The surface covered by the binder was made up of several strands, an adjoining helix and the loops around them, and it mixed aromatic and aliphatic side chains with many acidic ones. It belonged to a DUF1795 domain-containing protein from Flavobacteriaceae, and the binder was a largely helical miniprotein of 73 residues. All structures and outcomes described here were computed rather than measured.

Target sequence: MKSLLKFILVILFVSCSDKQISLEQYSKYPVKFARKKITHPTNDFSVFIPKDWNWEIQENEYMDELILGLGAESNQHTNGFSDMILIEKLKSDKENGFLKYEYGNWLNGMKENLGAKGIVESGLSNFMNQNTYFIHSKYNNEDVGQVETVHLFIESGEKGIFYMLTASASQKKELDKKMASLVQCLKTFESLRGNKNNAQQNL

Starting binder: RRVRRNFSPSSEAPLAISVLKHFIEKFPNSPAAEELEELLDTLERERERGRVSFLKVRFVFIVVFRNAGKESR

Each mutant was made from the incumbent, the best design up to that point, and compared with it. The first combined Leu15Val, Lys56His and Phe65Leu. Leu15, in the binder's first helix, had packed against the target's Met110, Leu114 and Tyr139. In its third helix, Lys56 had rested on the target's Tyr62, and Phe65 on the target's Trp106, Gly109 and Met110. Under these substitutions, predicted affinity fell sharply. No reliable pose emerged. Shrinking two hydrophobic side chains at once may have left the interface underfilled, although no single change could be blamed.

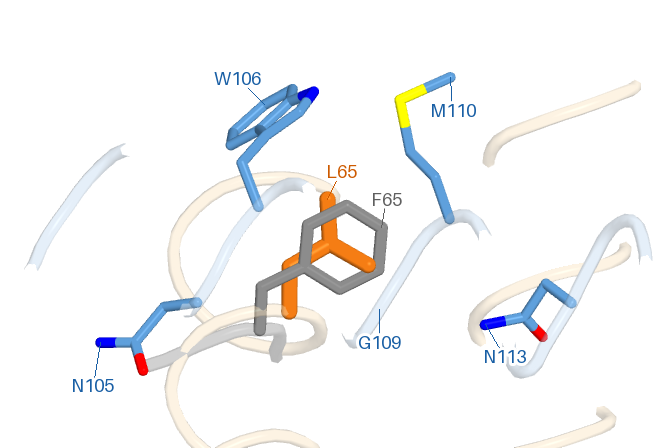
Phe65Leu beside the target's Trp106, Gly109 and Met110, with the old side chain in gray, the new one in orange and target residues in blue. Throughout, dashed lines are the polar contacts of just the one model drawn; the text goes by what most predictions agree on, which may be fewer bonds.

The second mutant carried Ser11Gly, Arg58Ser and Phe65Val. Ser11, in the binder's N-terminal loop, had only brushed the target around Phe81 and Ser82. Arg58, in the third helix, had lain against the target's Leu86 and Trp106 and formed a salt bridge with its Glu88, while Phe65 had covered the target helix. Modelled binding was much worse, again without a dependable pose. The loss of the ring at position 65, shared with the previous mutant, was a plausible but unisolated cause.

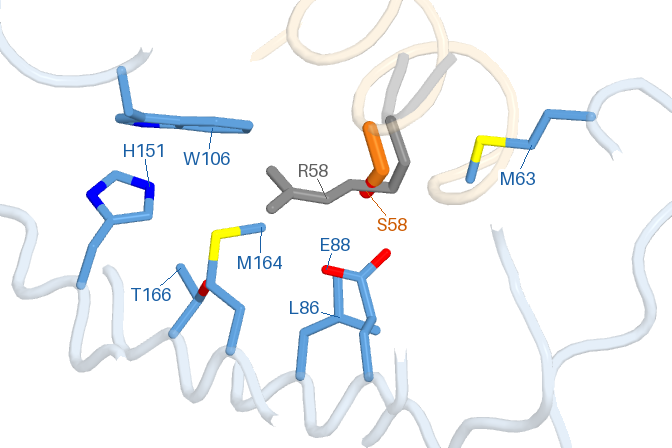
Arg58Ser, overlaid on the earlier design's pose, near the target's Leu86, Glu88 and Trp106.

Glu12Tyr was then tested alone. This binder loop residue had packed on the target's Met84 and hydrogen-bonded to its His151. Applied to the incumbent, the substitution was predicted to disfavor binding strongly. The binder could not be placed with confidence, which suggested that a bulky, neutral ring was a poor replacement for a flexible carboxylate against these strands.

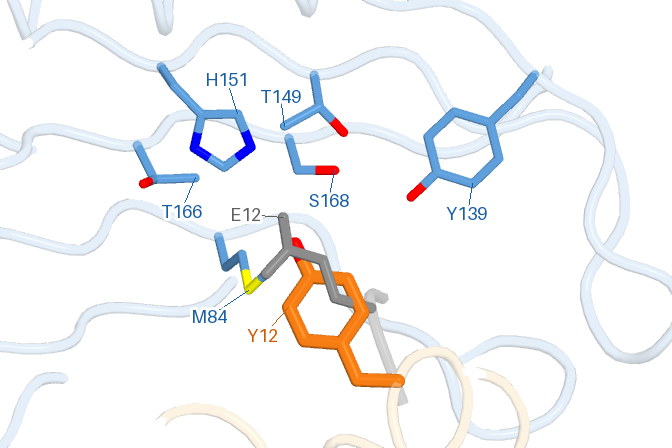
Glu12Tyr among the target's Met84, Thr149, His151 and Ser168.

Glu12Tyr was next joined by Val19His and Phe61Ile. Val19, in the first helix, had touched the target's Asn113, and Phe61, in the third, its Trp106. The prediction was a far worse binder. No credible pose was found, but since Glu12Tyr had done as much alone, little could be learned about its companions.

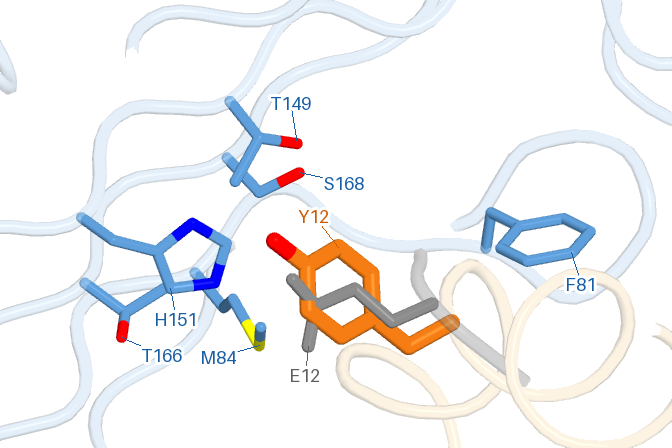
Glu12Tyr, overlaid on the earlier design's pose, with the target's Phe81, Met84 and His151.

Ile62Tyr altered a third-helix residue that had packed against the target's Met63, Leu90 and Trp106. Predicted affinity went up, and this mutant became the incumbent. The tyrosine kept the contacts with Met63 and Trp106 while giving up Leu90. Farther away, the binder's Phe7 settled on the target's Trp55 and Glu56, and Ser8 gained a backbone hydrogen bond to the target's Glu73. A broad ring probably suited the methionine and tryptophan, though the distant contacts may also have contributed.

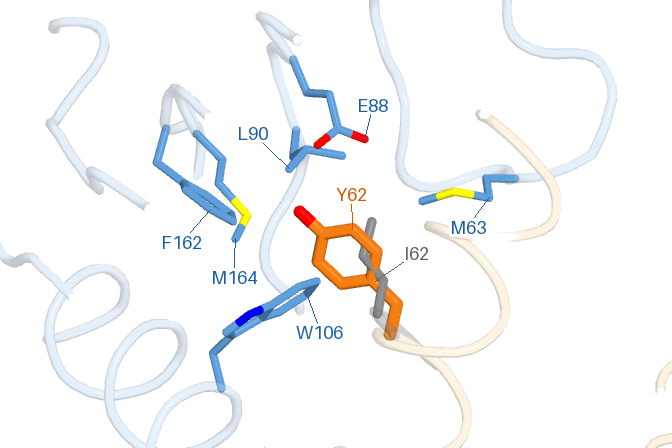
Ile62Tyr with the target's Met63, Leu90 and Trp106.

Phe54Arg, Phe59Tyr and Gly69Ala followed together, all in the third helix. Phe54 had lain on the target's Glu73 and Met84, Phe59 on its Met63, and Gly69 had had no stable partner. Computed binding was better, and all three were carried forward. Arg54 formed salt bridges with the target's Glu56 and Glu73, Tyr59 packed on the target's Tyr62 as well as Met63, and Ala69 grazed its Asn105. The hydrogen bonds from the binder's Ser8 to Glu73 and from its Ser11 to the target's Ser170 disappeared. Placing a positive charge between two carboxylates was an attractive explanation, but alanine also stabilizes helices relative to glycine, and the effects were not separated.

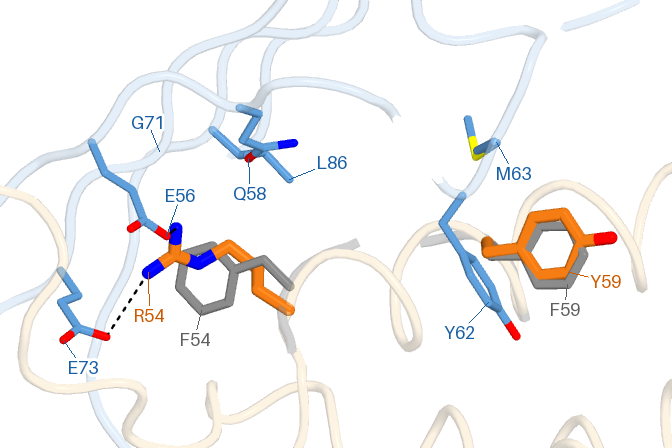
Phe54Arg and Phe59Tyr with the target's Glu56, Glu73, Tyr62 and Met63.

The next mutant combined Pro9Asp, Ser11Met, Lys56His and Tyr62Lys. Pro9 had lightly touched the target's Gly80, Ser11 had hydrogen-bonded to the backbone of its Ser82, and Lys56 had rested on its Tyr62. The binder's own Tyr62 had by now packed on the target's Met63 and Glu65 and bonded to the backbone of its Lys91. In the model, the set heavily disfavored binding. No trustworthy pose remained. Removing the recently gained ring, or crowding the loop with methionine, could each have been responsible.

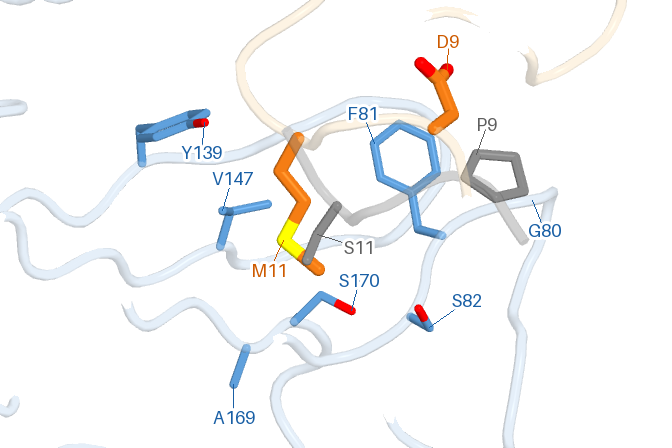
Ser11Met and Pro9Asp beside the target's Gly80, Phe81 and Ser82.

Leu15Val was then made by itself, at the position that had packed on the target's Met110, Leu114 and Tyr139. The result was a much weaker predicted binder. Valine only skimmed the target's Tyr139 and Asn141, and the binder's Phe65 lost its contact with Met110. A new hydrogen bond from the binder's Arg66 to the backbone of the target's Lys91 did not compensate. Valine was apparently too short for this hydrophobic patch, and its branching near the backbone also suits a helix less well. This substitution alone could have accounted for the first mutant's result.

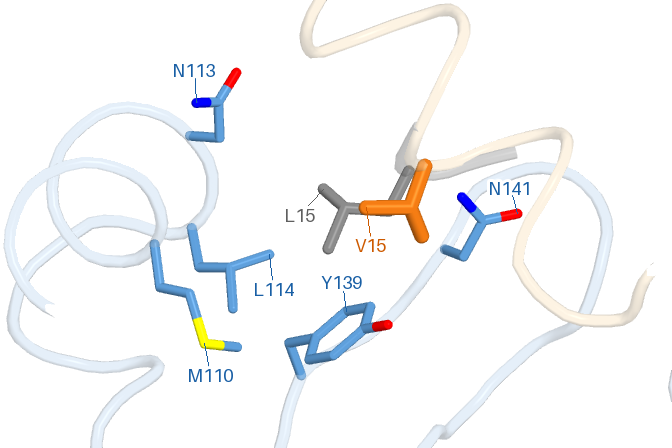
Leu15Val facing the target's Met110, Leu114, Tyr139 and Asn141.

Arg66Tyr replaced a third-helix arginine that had formed salt bridges with the target's Glu65, Asp93 and Glu102. Under this substitution, expected affinity dropped steeply. The tyrosine made only glancing contact with Asp93, and the binder's Tyr62 lost its bond to the backbone of the target's Lys91. The acidic cluster seemed to need a positive partner, which a neutral ring could not supply.

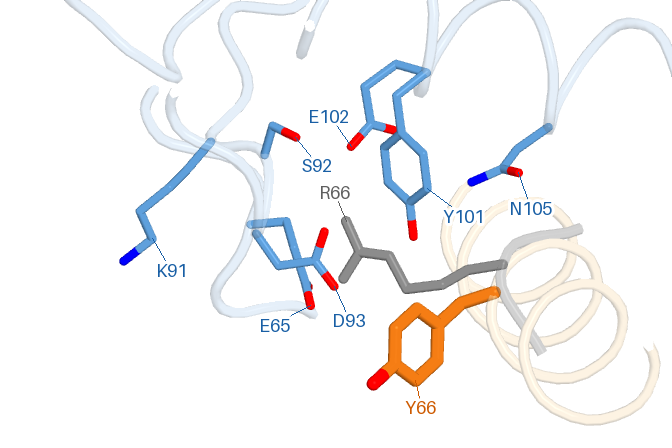
Arg66Tyr near the target's Glu65, Asp93 and Glu102.

Pro14Ser, Leu15Val and Ser72Ala were tried as a group. Pro14, in the first helix, had packed on the target's Asn141, Leu15 had occupied its hydrophobic patch, and Ser72, in the third helix, had made no lasting contact. Binding was predicted to be far worse. Ser14 hydrogen-bonded to the target's Asp143, Val15 retained only Tyr139 from the patch, and Ala72 still had no partner. The binder's Ser11 also lost its bond to the target's Ser82. Most simply, the other two changes had failed to offset Leu15Val.

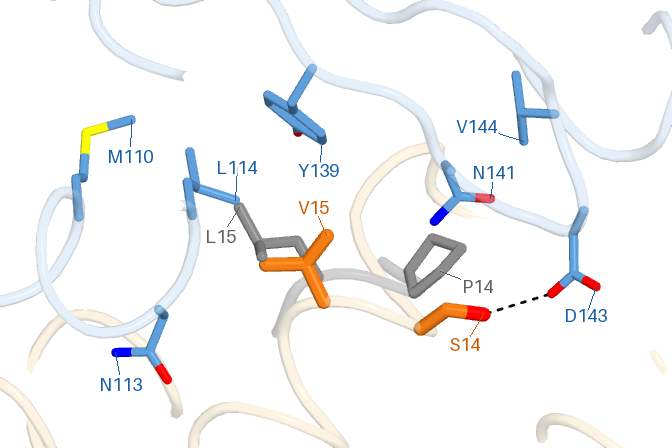
Leu15Val and Pro14Ser with the target's Met110, Leu114, Tyr139, Asn141 and Asp143.

Lys26Tyr changed a first-helix lysine that had paired with the target's Glu112. Applied to the incumbent, it was roughly neutral for computed binding and was not kept. The tyrosine found no steady partner, the binder's His22 stopped packing on Glu112, and Ser11 exchanged the target's Ser82 for Ser168 as its hydrogen-bond partner. Unlike the network around Arg66, this lone salt bridge appeared to contribute little.

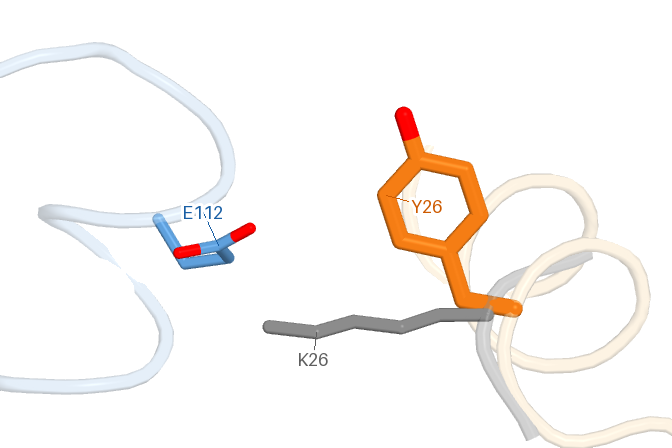
Lys26Tyr beside the target's Glu112.

Another mutant brought together Asn6Met, Glu12Lys and Leu55Ser. Asn6, in the loop, had barely reached the target's Glu73, and Glu12 had packed on its Met84. Leu55, in the third helix, had sat loosely near the target's Gln58, Asn60, Tyr62 and Leu66. The model indicated a far poorer binder and offered no convincing pose. Given the earlier tyrosine result, the charge reversal at position 12 was the leading suspect, though it was not tested alone.

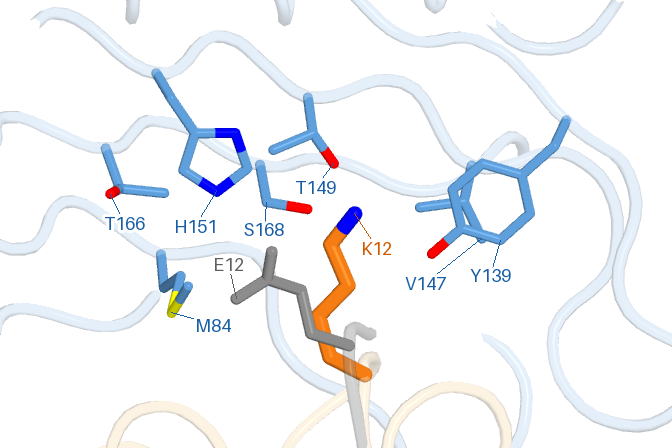
Glu12Lys, overlaid on the earlier design's pose, among the target's Met84, His151 and Ser168.

Pro9Thr changed the loop proline that had just touched the target's Gly80. Predicted affinity held about steady, and the incumbent stayed. Thr9 made backbone-to-backbone hydrogen bonds with the target's Gly80 and Ser82 and packed on its Phe81. These added contacts did not explain the flat result, although the loss of proline's rigidity may have offset them.

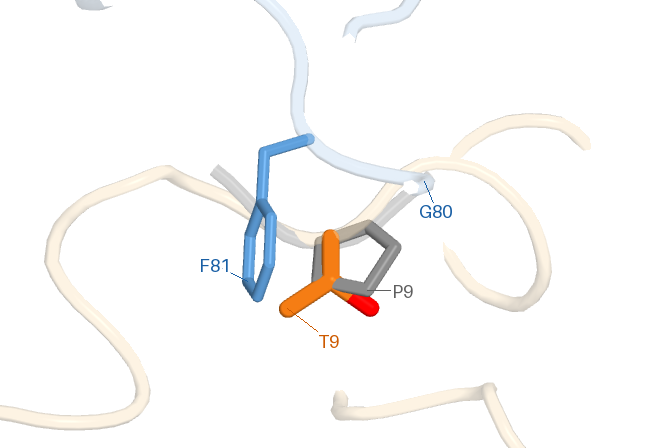
Pro9Thr beside the target's Gly80 and Phe81.

Ser11Gly, Leu55Ser, Lys56Leu and Arg58Ser were then combined. Ser11 had bonded to the backbone of the target's Ser82, Leu55 had been loosely engaged, and Lys56 had lain on the target's Tyr62. Arg58 had packed on the target's Leu86 and Trp106 and paired with its Glu88. Modelled binding was better, and this mutant became the incumbent.

The binder shifted on the target. Gly11 bonded through its backbone to the target's Glu73 and Ser82, Ser55 to the backbone of the target's Glu59 and Glu61, and Ser58 to the target's Gln58 and Glu88, while Leu56 kept the contact with the target's Tyr62. The binder's Glu12 gained a hydrogen bond to the target's Ser168, although Leu15 left the target's Met110 and His22 left its Glu112. Smaller side chains may have allowed a closer fit, but none could be credited individually. Three of these substitutions had appeared in mutants that fared badly, which strengthened the suspicion that Phe65Val and Glu12Lys had done the damage there.

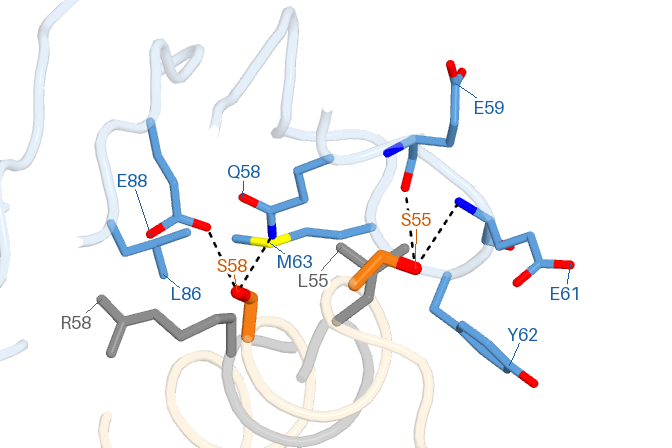
Arg58Ser and Leu55Ser with the target's Gln58, Glu59, Glu61 and Glu88.

Pro14Tyr, Val19His, Ser53Ile and Ala69His were introduced together. Pro14 had packed on the target's Gly80, Phe81 and Val144, and Val19 on its Asn113, with a backbone hydrogen bond as well. Ser53, just before the third helix, had rested on the target's Tyr62, and Ala69 on its Asn105 and Asn108. The combination was predicted to disfavor binding markedly. Tyr14 packed on the target's Asp143 instead, and Ile53 scarcely touched the target's Glu61 and Tyr62. His19 and His69 hydrogen-bonded to the target's Asn113 and Asn108, respectively, but the binder's Gly11 and Glu12 lost their hydrogen bonds. Added bulk, perhaps at position 14, seemed to have dislodged the loop.

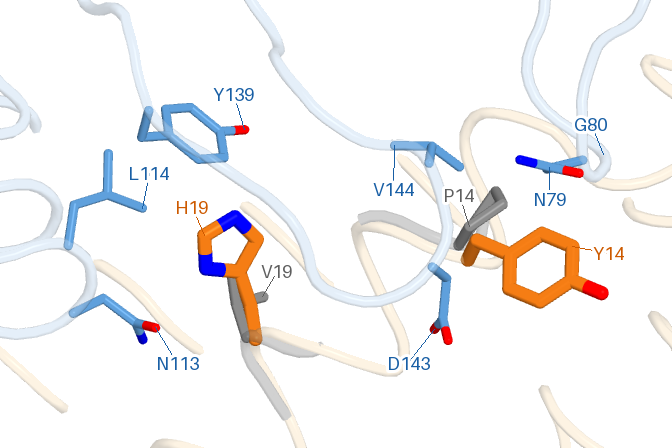
Pro14Tyr and Val19His near the target's Gly80, Asn113, Leu114, Asp143 and Val144.

The best design overall therefore carried Ser11Gly, Phe54Arg, Leu55Ser, Lys56Leu, Arg58Ser, Phe59Tyr, Ile62Tyr and Gly69Ala. It had a confidently modelled interface and was predicted to bind far better than the starting design.

Final binder: RRVRRNFSPSGEAPLAISVLKHFIEKFPNSPAAEELEELLDTLERERERGRVSRSLVSYVFYVVFRNAAKESR

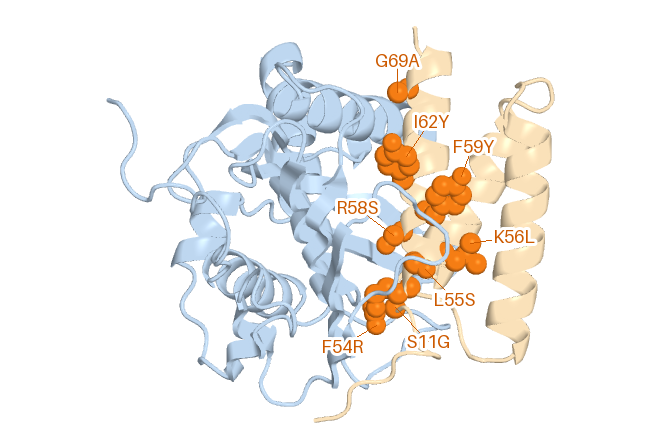
The whole final complex, with the target in pale blue, the binder in pale orange and side chains that differ from the start as orange spheres.

Taken together, the predictions favored a binder whose third helix laid aromatic rings on the target's Met63, Trp106 and Met110, with arginines facing the acidic groups on either side. Single substitutions supported tyrosine at binder position 62, arginine at 66 near the target's Asp93 and Glu102, leucine at 15 and glutamate at 12. Evidence from combined changes favored phenylalanine at 65, arginine at 54 beside the target's Glu56 and Glu73, glycine at 11, and serines at 55 and 58. Positions 9 and 26 each tolerated a replacement without gain. The predictions argued against shortening the side chain at 15, neutralizing 66 or placing a ring at 12 and, less directly, against shrinking 65, putting a positive charge at 12 or adding bulk where the binder met the target's Gly80 to Ser82 loop.